User: The target is the DUF7674 domain-containing protein from Rhizobium.

Target sequence: MSKDKTNQSSFEFDRSNMFEPLLEADPSFCGMWESFKRTYESDDDELPNYIALAELARHLVQNLETGNTNRFSAVFDVVERWHLTGDPYVKETATIGLLEDLQNTRLHRNTRPEDFLSWLQPETRIWWVKVQEFWTTGKLIR

Starting nanobody, numbered sequentially: QVQLQESGGGLVQAGGSLRLSCAASGSLSEFKFVGWYRQAPGKQREFVAISFRVVEEYAGSVKGRFTISRDNAKNTVYLQMNSLEPEDTAVYYCNVEEGFTDYWGQGTQVTVSA

The two are predicted to dock like this:
């Protein structure tokens, strides 16, 4: 499946490369990423990265729950870059694919979504607040 | 536990169309992902389509030919399959996912003859 050439030429990240810096930031996600690729890769594929971001959200919440947060600064640097320099697909998946699930209280046992706040950089915080409005009102994020 | 029941499979000639349905015993609106997967004999289960909010994503091999849709009032997910090819022959499974929980149907056979 080909990428939109306009999006590709204008942006640092698109759906094909957005996970490269994430895997460098948190190598412990590599196994889940490889399993995702095996499950969803086809001859003509553009990978459904929303599914991988749901896996990443679960991974990050579980790490928060166990205190394994040493990679979080690096991870949220990448998430900030997704929001700043990603194409429309990357920005959308970063927000409603990732941030929405980090706020899903059904993923949290002994933590709360607000426990992520200290790692969020400025652009991510803007979208974090918009996601909170979604959970409160049901309005779609624009 | 939510139960999923697929229907609408069958035998069809290449170039034909089928519409699969998946009835859920609970509310579909409570699941983030609603989707279709398929498994041909001797192959791993593969992704076909998902629906998430207003987003739809498709495997490259079916894009343009298949359409996922849902009717939350009826708790039913659909897969409209057009321009079917023999390579589409598989058992088709519906799936719903939320958080750490997912549910699968038992599948419906689709067979596309040359």
């Amino acid at each position: 499946m080909s990428k939109d050439k306009t999006n590709q030429s204008s942006f640092e990240f698109d759906r094909s490369n957005m996970f490269e810096p994430l895997l460098e930031a948190d190598p412990s996600f590599c196994g889940m990423w490889e399993s995702f690729k095996r499950t969803y890769e086809s001859d003509d594929d553009e990978l459904p990265n929303y599914i991988a971001l749901a896996e990443l959200a679960r991974h990050l919440v579980q790490n928060l729950e166990t205190g394994n947060t040493n990679r979080f600064s690096a991870v949220f640097d990448v998430v900030e870059r997704w929001h700043l320099t990603g194409d429309p697909y990357v920005k959308e998946t970063a927000t409603i694919g990732l941030l929405e699930d980090l706020q899903n209280t059904r993923l949290h046992r002994n933590t709360r979504p607000e426990d992520f706040l200290s790692w969020l950089q400025p652009e991510t915080r803007i979208w974090w607040v918009k996601v909170q409005e979604f959970w409160t009102t049901g309005k779609l994020i624009r | 536990q939510v139960q999923l029941q697929e229907s609408g499979g069958g035998l069809v000639q290449a170039g034909g169309s089928l519409r699969l349905s998946c009835a859920a015993s609970g509310s579909l609106s409570e699941f983030k992902f609603v989707g279709w997967y398929r498994q041909a004999p001797g192959k791993q289960r593969e992704f076909v389509a998902i629906s998430f909010r207003v987003v739809e994503e498709y495997a490259g091999s079916v894009k343009g030919r298949f359409t996922i849709s849902r009717d939350n009032a009826k708790n039913t997910v659909y897969l409209q399959m057009n321009s079917l090819e023999p390579e589409d022959t598989a058992v088709y499974y519906c799936n719903v996912e939320e958080g750490f929980t997912d549910y699968w149907g038992q599948g419906t056979q689709v067979t596309v003859s040359a």

Model: All structures and outcomes here come from comparing computed models of the complex, not from measurement.

User: What does R53L in the binder's CDR2 do?

Model: Predicted binding is about unchanged, so the parent stays. Leucine keeps arginine's packing against target F134 but loses its salt bridge to target E100. Binder K32 now pairs with E100, which may compensate.

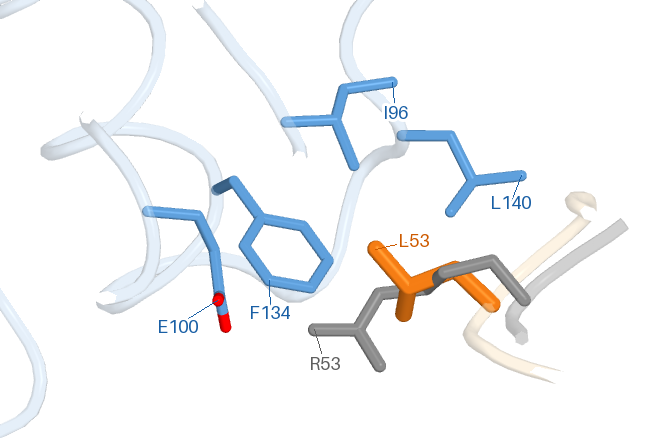
R53L near target E100 and F134, with the old side chain gray, the new one orange and target residues blue. Here and below, any dashes link polar atoms that lie close in one sampled model; the text follows the consensus of the predictions, so the two can differ.

User: What about R53Y together with E30P in CDR1?

Model: The pair is predicted to impair binding greatly and is dropped. Binder E30 only grazes target R106 in the parent, while R53 engages target E100 and F134. The variant has no reliable placement, and neither mutation can be singled out.

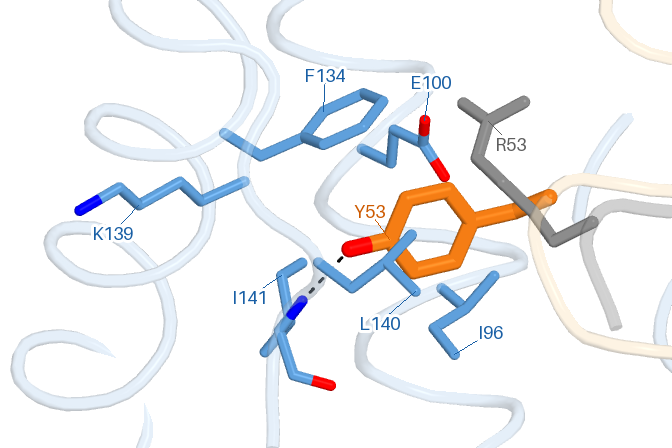
R53Y beside target I96, E100 and F134.

User: And E57Y in CDR2?

Model: The modelled interface holds about level, and the parent stays. Tyrosine still packs on target P48, but gives up glutamate's salt bridge to target R15 and its packing and hydrogen bond with target Y89. A new contact between binder I50 and target Y40 may offset some of that.

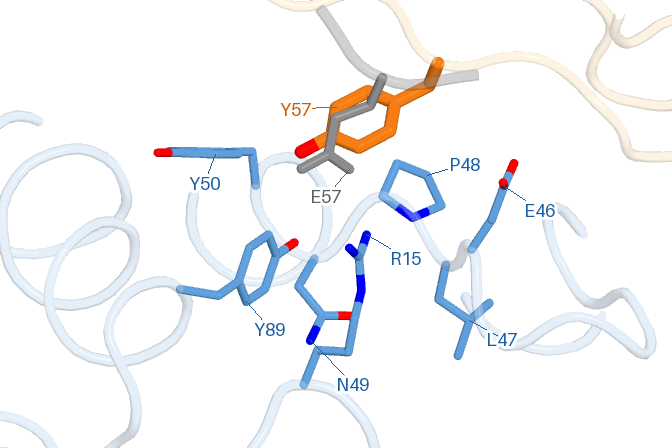
E57Y among target R15, P48 and Y89.

User: How does F33W in CDR1 fare?

Model: It is a far poorer predicted binder and is discarded. Phenylalanine lies against target Y50, I51 and A54, whereas the tryptophan variant cannot be docked with confidence. The larger ring may not fit this hydrophobic patch.

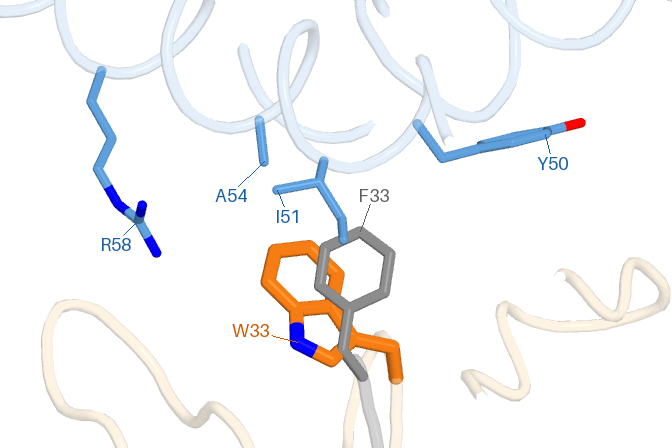
F33W facing target Y50, I51 and A54.

User: What happens with E57A?

Model: The modelled interface deteriorates sharply, so E57 stays. No dependable pose emerges. Alanine is probably too short to replace glutamate's contacts with target R15, P48 and Y89, whereas tyrosine at least reaches P48.

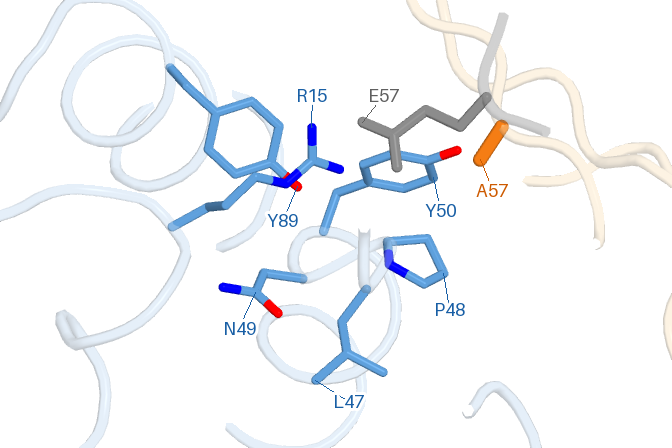
E57A near target R15, P48 and Y89.

User: What do V54D and V55I in CDR2 do together?

Model: They are predicted to improve binding, and this variant becomes the parent. Binder V54 has no steady contact, while aspartate just brushes target L140. Isoleucine packs on target Y50, as valine does. These small differences do not clearly explain the gain or show which mutation supplies it.

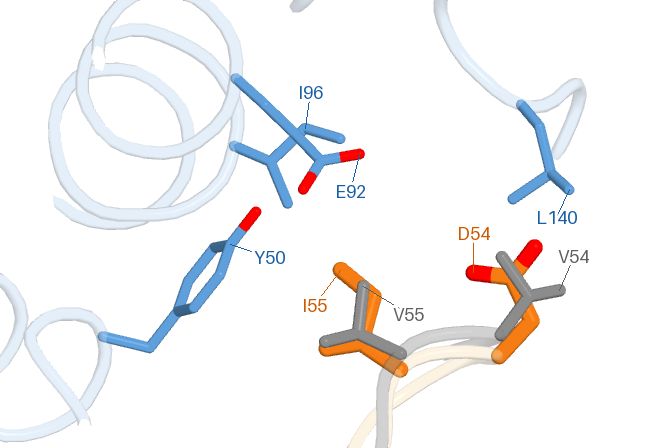
V54D and V55I with target Y50, E92, I96 and L140.

User: How about E57L with G99D in CDR3?

Model: This is a much poorer predicted binder, with no trustworthy pose, and the parent stays. Leucine cannot make glutamate's polar bonds to target R15 and Y89. Aspartate replaces a glycine whose backbone hydrogen-bonds to target R58. Either change, or both, could be responsible.

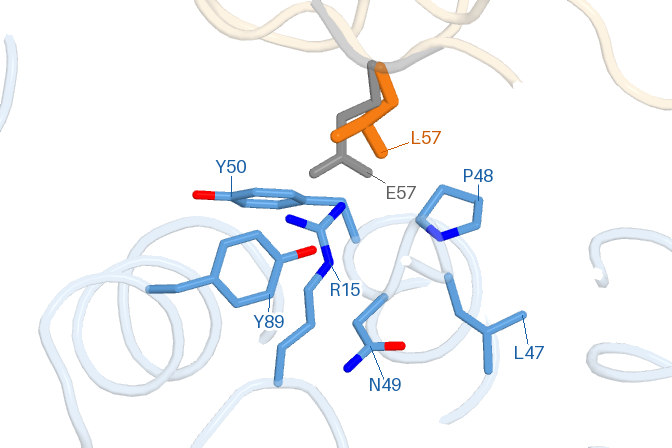
E57L, overlaid on the parent's pose, near target R15, P48 and Y89.

User: And G99L?

Model: The modelled interface improves, and L99 is carried forward. Glycine's backbone bond to target R58 gives way to leucine packing on target R106, plausibly along the arginine's nonpolar stem. Binder E98 gains a salt bridge to R106 and binder E57 gains packing on target Y50. Some contacts are lost, including the bridge from binder E97 to R58.

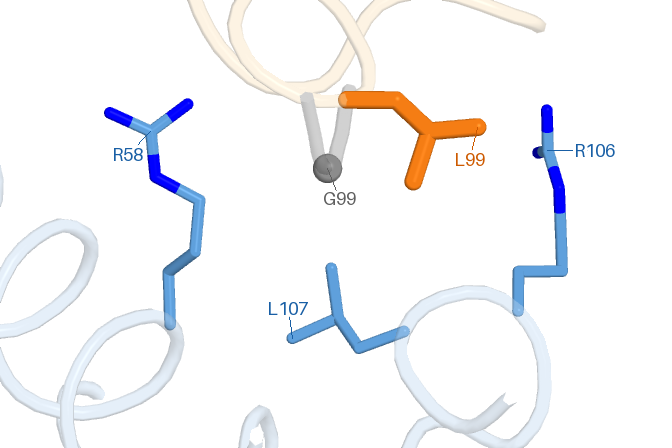
G99L with target R58, R106 and L107.

User: What does this round give with F33Y?

Model: Predicted binding is severely impaired, so F33 is retained. Tyrosine adds only a hydroxyl, yet the complex can no longer be placed reliably. The patch formed by target Y50, I51 and A54 seems to tolerate little extra bulk or polarity.

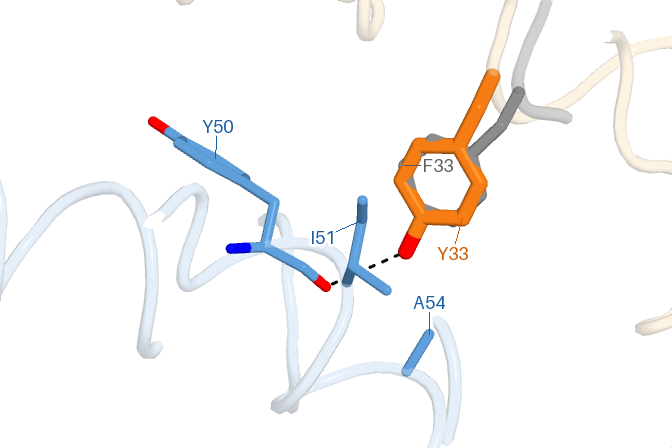
F33Y against target Y50, I51 and A54.

User: What about F52V in CDR2?

Model: This is a better predicted binder and becomes the parent. Valine keeps the packing on target Y50 and gives up that on target I96. Binder K32 gains a hydrogen bond to the I96 backbone, plus packing and a salt bridge with target E100, although binder F100 loses some packing. Removing the ring may let the lysine settle closer.

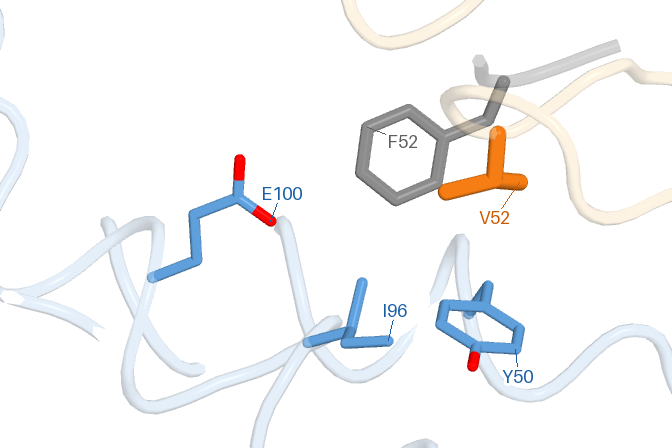
F52V beside target Y50, I96 and E100.

User: How does I50A in CDR2 turn out?

Model: The modelled interface deteriorates greatly, and the mutation is dropped. Isoleucine packs on target I51, but alanine makes no lasting contact. Binder F33 loses target A54, binder Y37 loses its packing on target Y40, and binder D54 ends up near the like charge of target E92. The isoleucine probably helps seat the whole binding face.

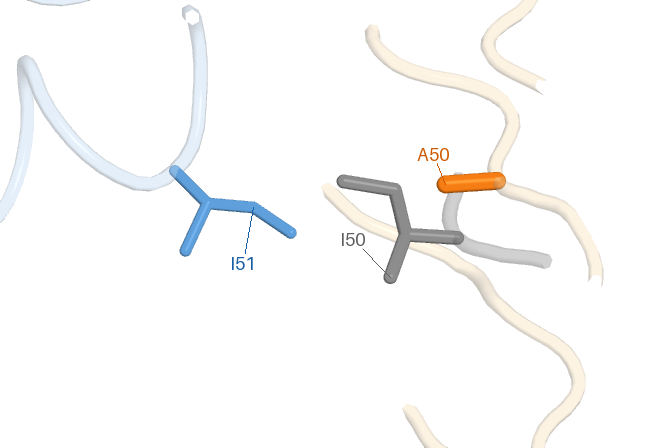
I50A opposite target I51.

User: And E97D in CDR3?

Model: It makes little difference to predicted binding, and the parent stays. In this parent, glutamate again forms a salt bridge with target R58, while the shorter aspartate holds no steady contact. That bridge therefore appears to contribute little.

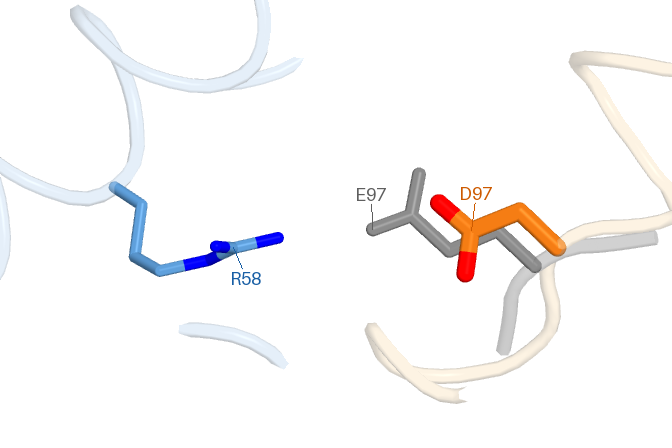
E97D near target R58.

User: What do F33L and R53S do together?

Model: They are predicted to impair binding heavily and are not kept. The pair removes the ring on target Y50, I51 and A54, along with the arginine that reaches target E100, F134 and L140. No credible pose remains. Earlier rounds make position 33 a suspect, but the serine may also matter.

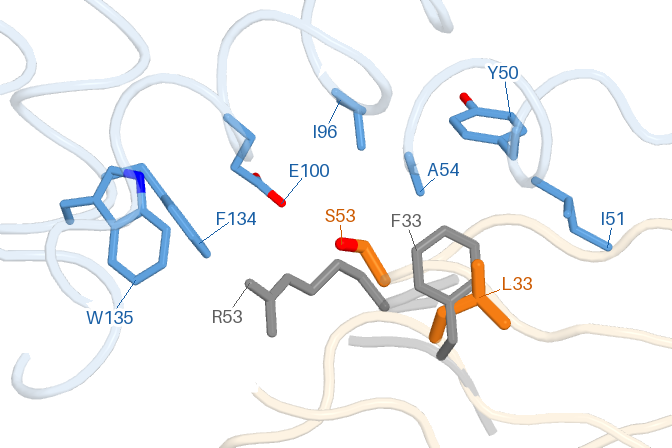
F33L and R53S with target Y50, I51, A54, E100 and F134.

User: What happens with V52Y?

Model: The result is a far poorer predicted binder, so V52 stays. Tyrosine keeps the packing on target Y50 and adds a hydrogen bond to target E100. However, binder K32 loses its contacts with E100 and its bond to the backbone of target I96. As with phenylalanine, a ring here seems to hinder the lysine.

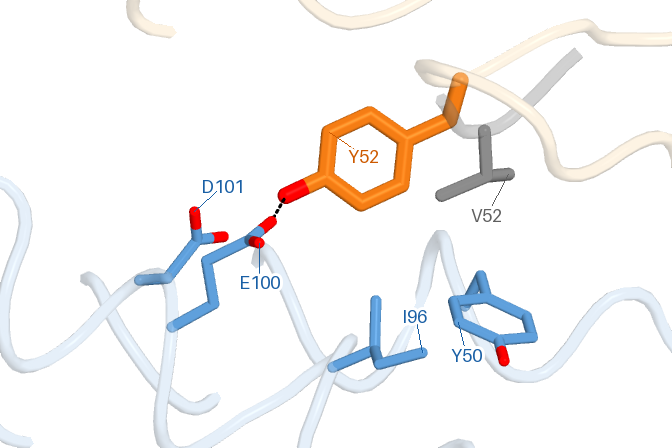
V52Y with target Y50, I96, E100 and D101.

User: And E57I?

Model: The modelled interface deteriorates badly, with no convincing placement, and E57 stays. In this parent, glutamate pairs with target R15, hydrogen-bonds to target Y89 and the backbone of target Y50, and packs on both tyrosines and target P48. Isoleucine can make none of those polar bonds. Since tyrosine is tolerated here, reach and a polar tip may matter more than charge.

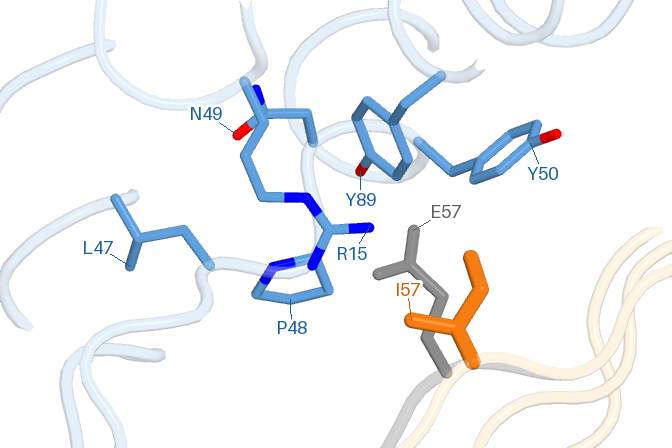
E57I among target R15, P48, Y50 and Y89.

User: Which design is best overall, and what does this target want?

Model: The best carries F52V, V54D, V55I and G99L. It is a far better predicted binder than the start, with a confidently modelled interface.

Final sequence: QVQLQESGGGLVQAGGSLRLSCAASGSLSEFKFVGWYRQAPGKQREFVAISVRDIEEYAGSVKGRFTISRDNAKNTVYLQMNSLEPEDTAVYYCNVEELFTDYWGQGTQVTVSA

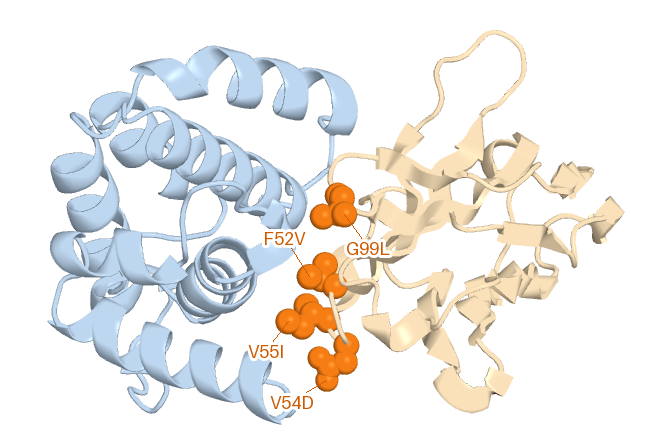
The final complex, with the target pale blue, the binder pale orange and side chains that differ from the start as orange spheres.

The predictions favor a closely fitted hydrophobic center, with binder F33 on target Y50, I51 and A54, and binder I50 on target I51. Framework Y37 and F47 add packing on target Y40, though neither is varied here. Valine is preferred at binder position 52, apparently leaving K32 free to engage target I96, E100 and D101.

Around that center, they favor a long, polar-tipped residue at binder position 57, with glutamate reaching target R15 and Y89, and leucine at position 99 against target R106. Binder D54 and I55 help as a pair. In the final model, D54 forms a salt bridge with target R142, and I55 packs on target Y50, E92 and I96. The salt bridges from binder R53 and E97 each look dispensable.

The changes to avoid in the binder, according to the predictions, are tryptophan or tyrosine at 33, alanine at 50, aromatic rings at 52, and alanine or isoleucine at 57.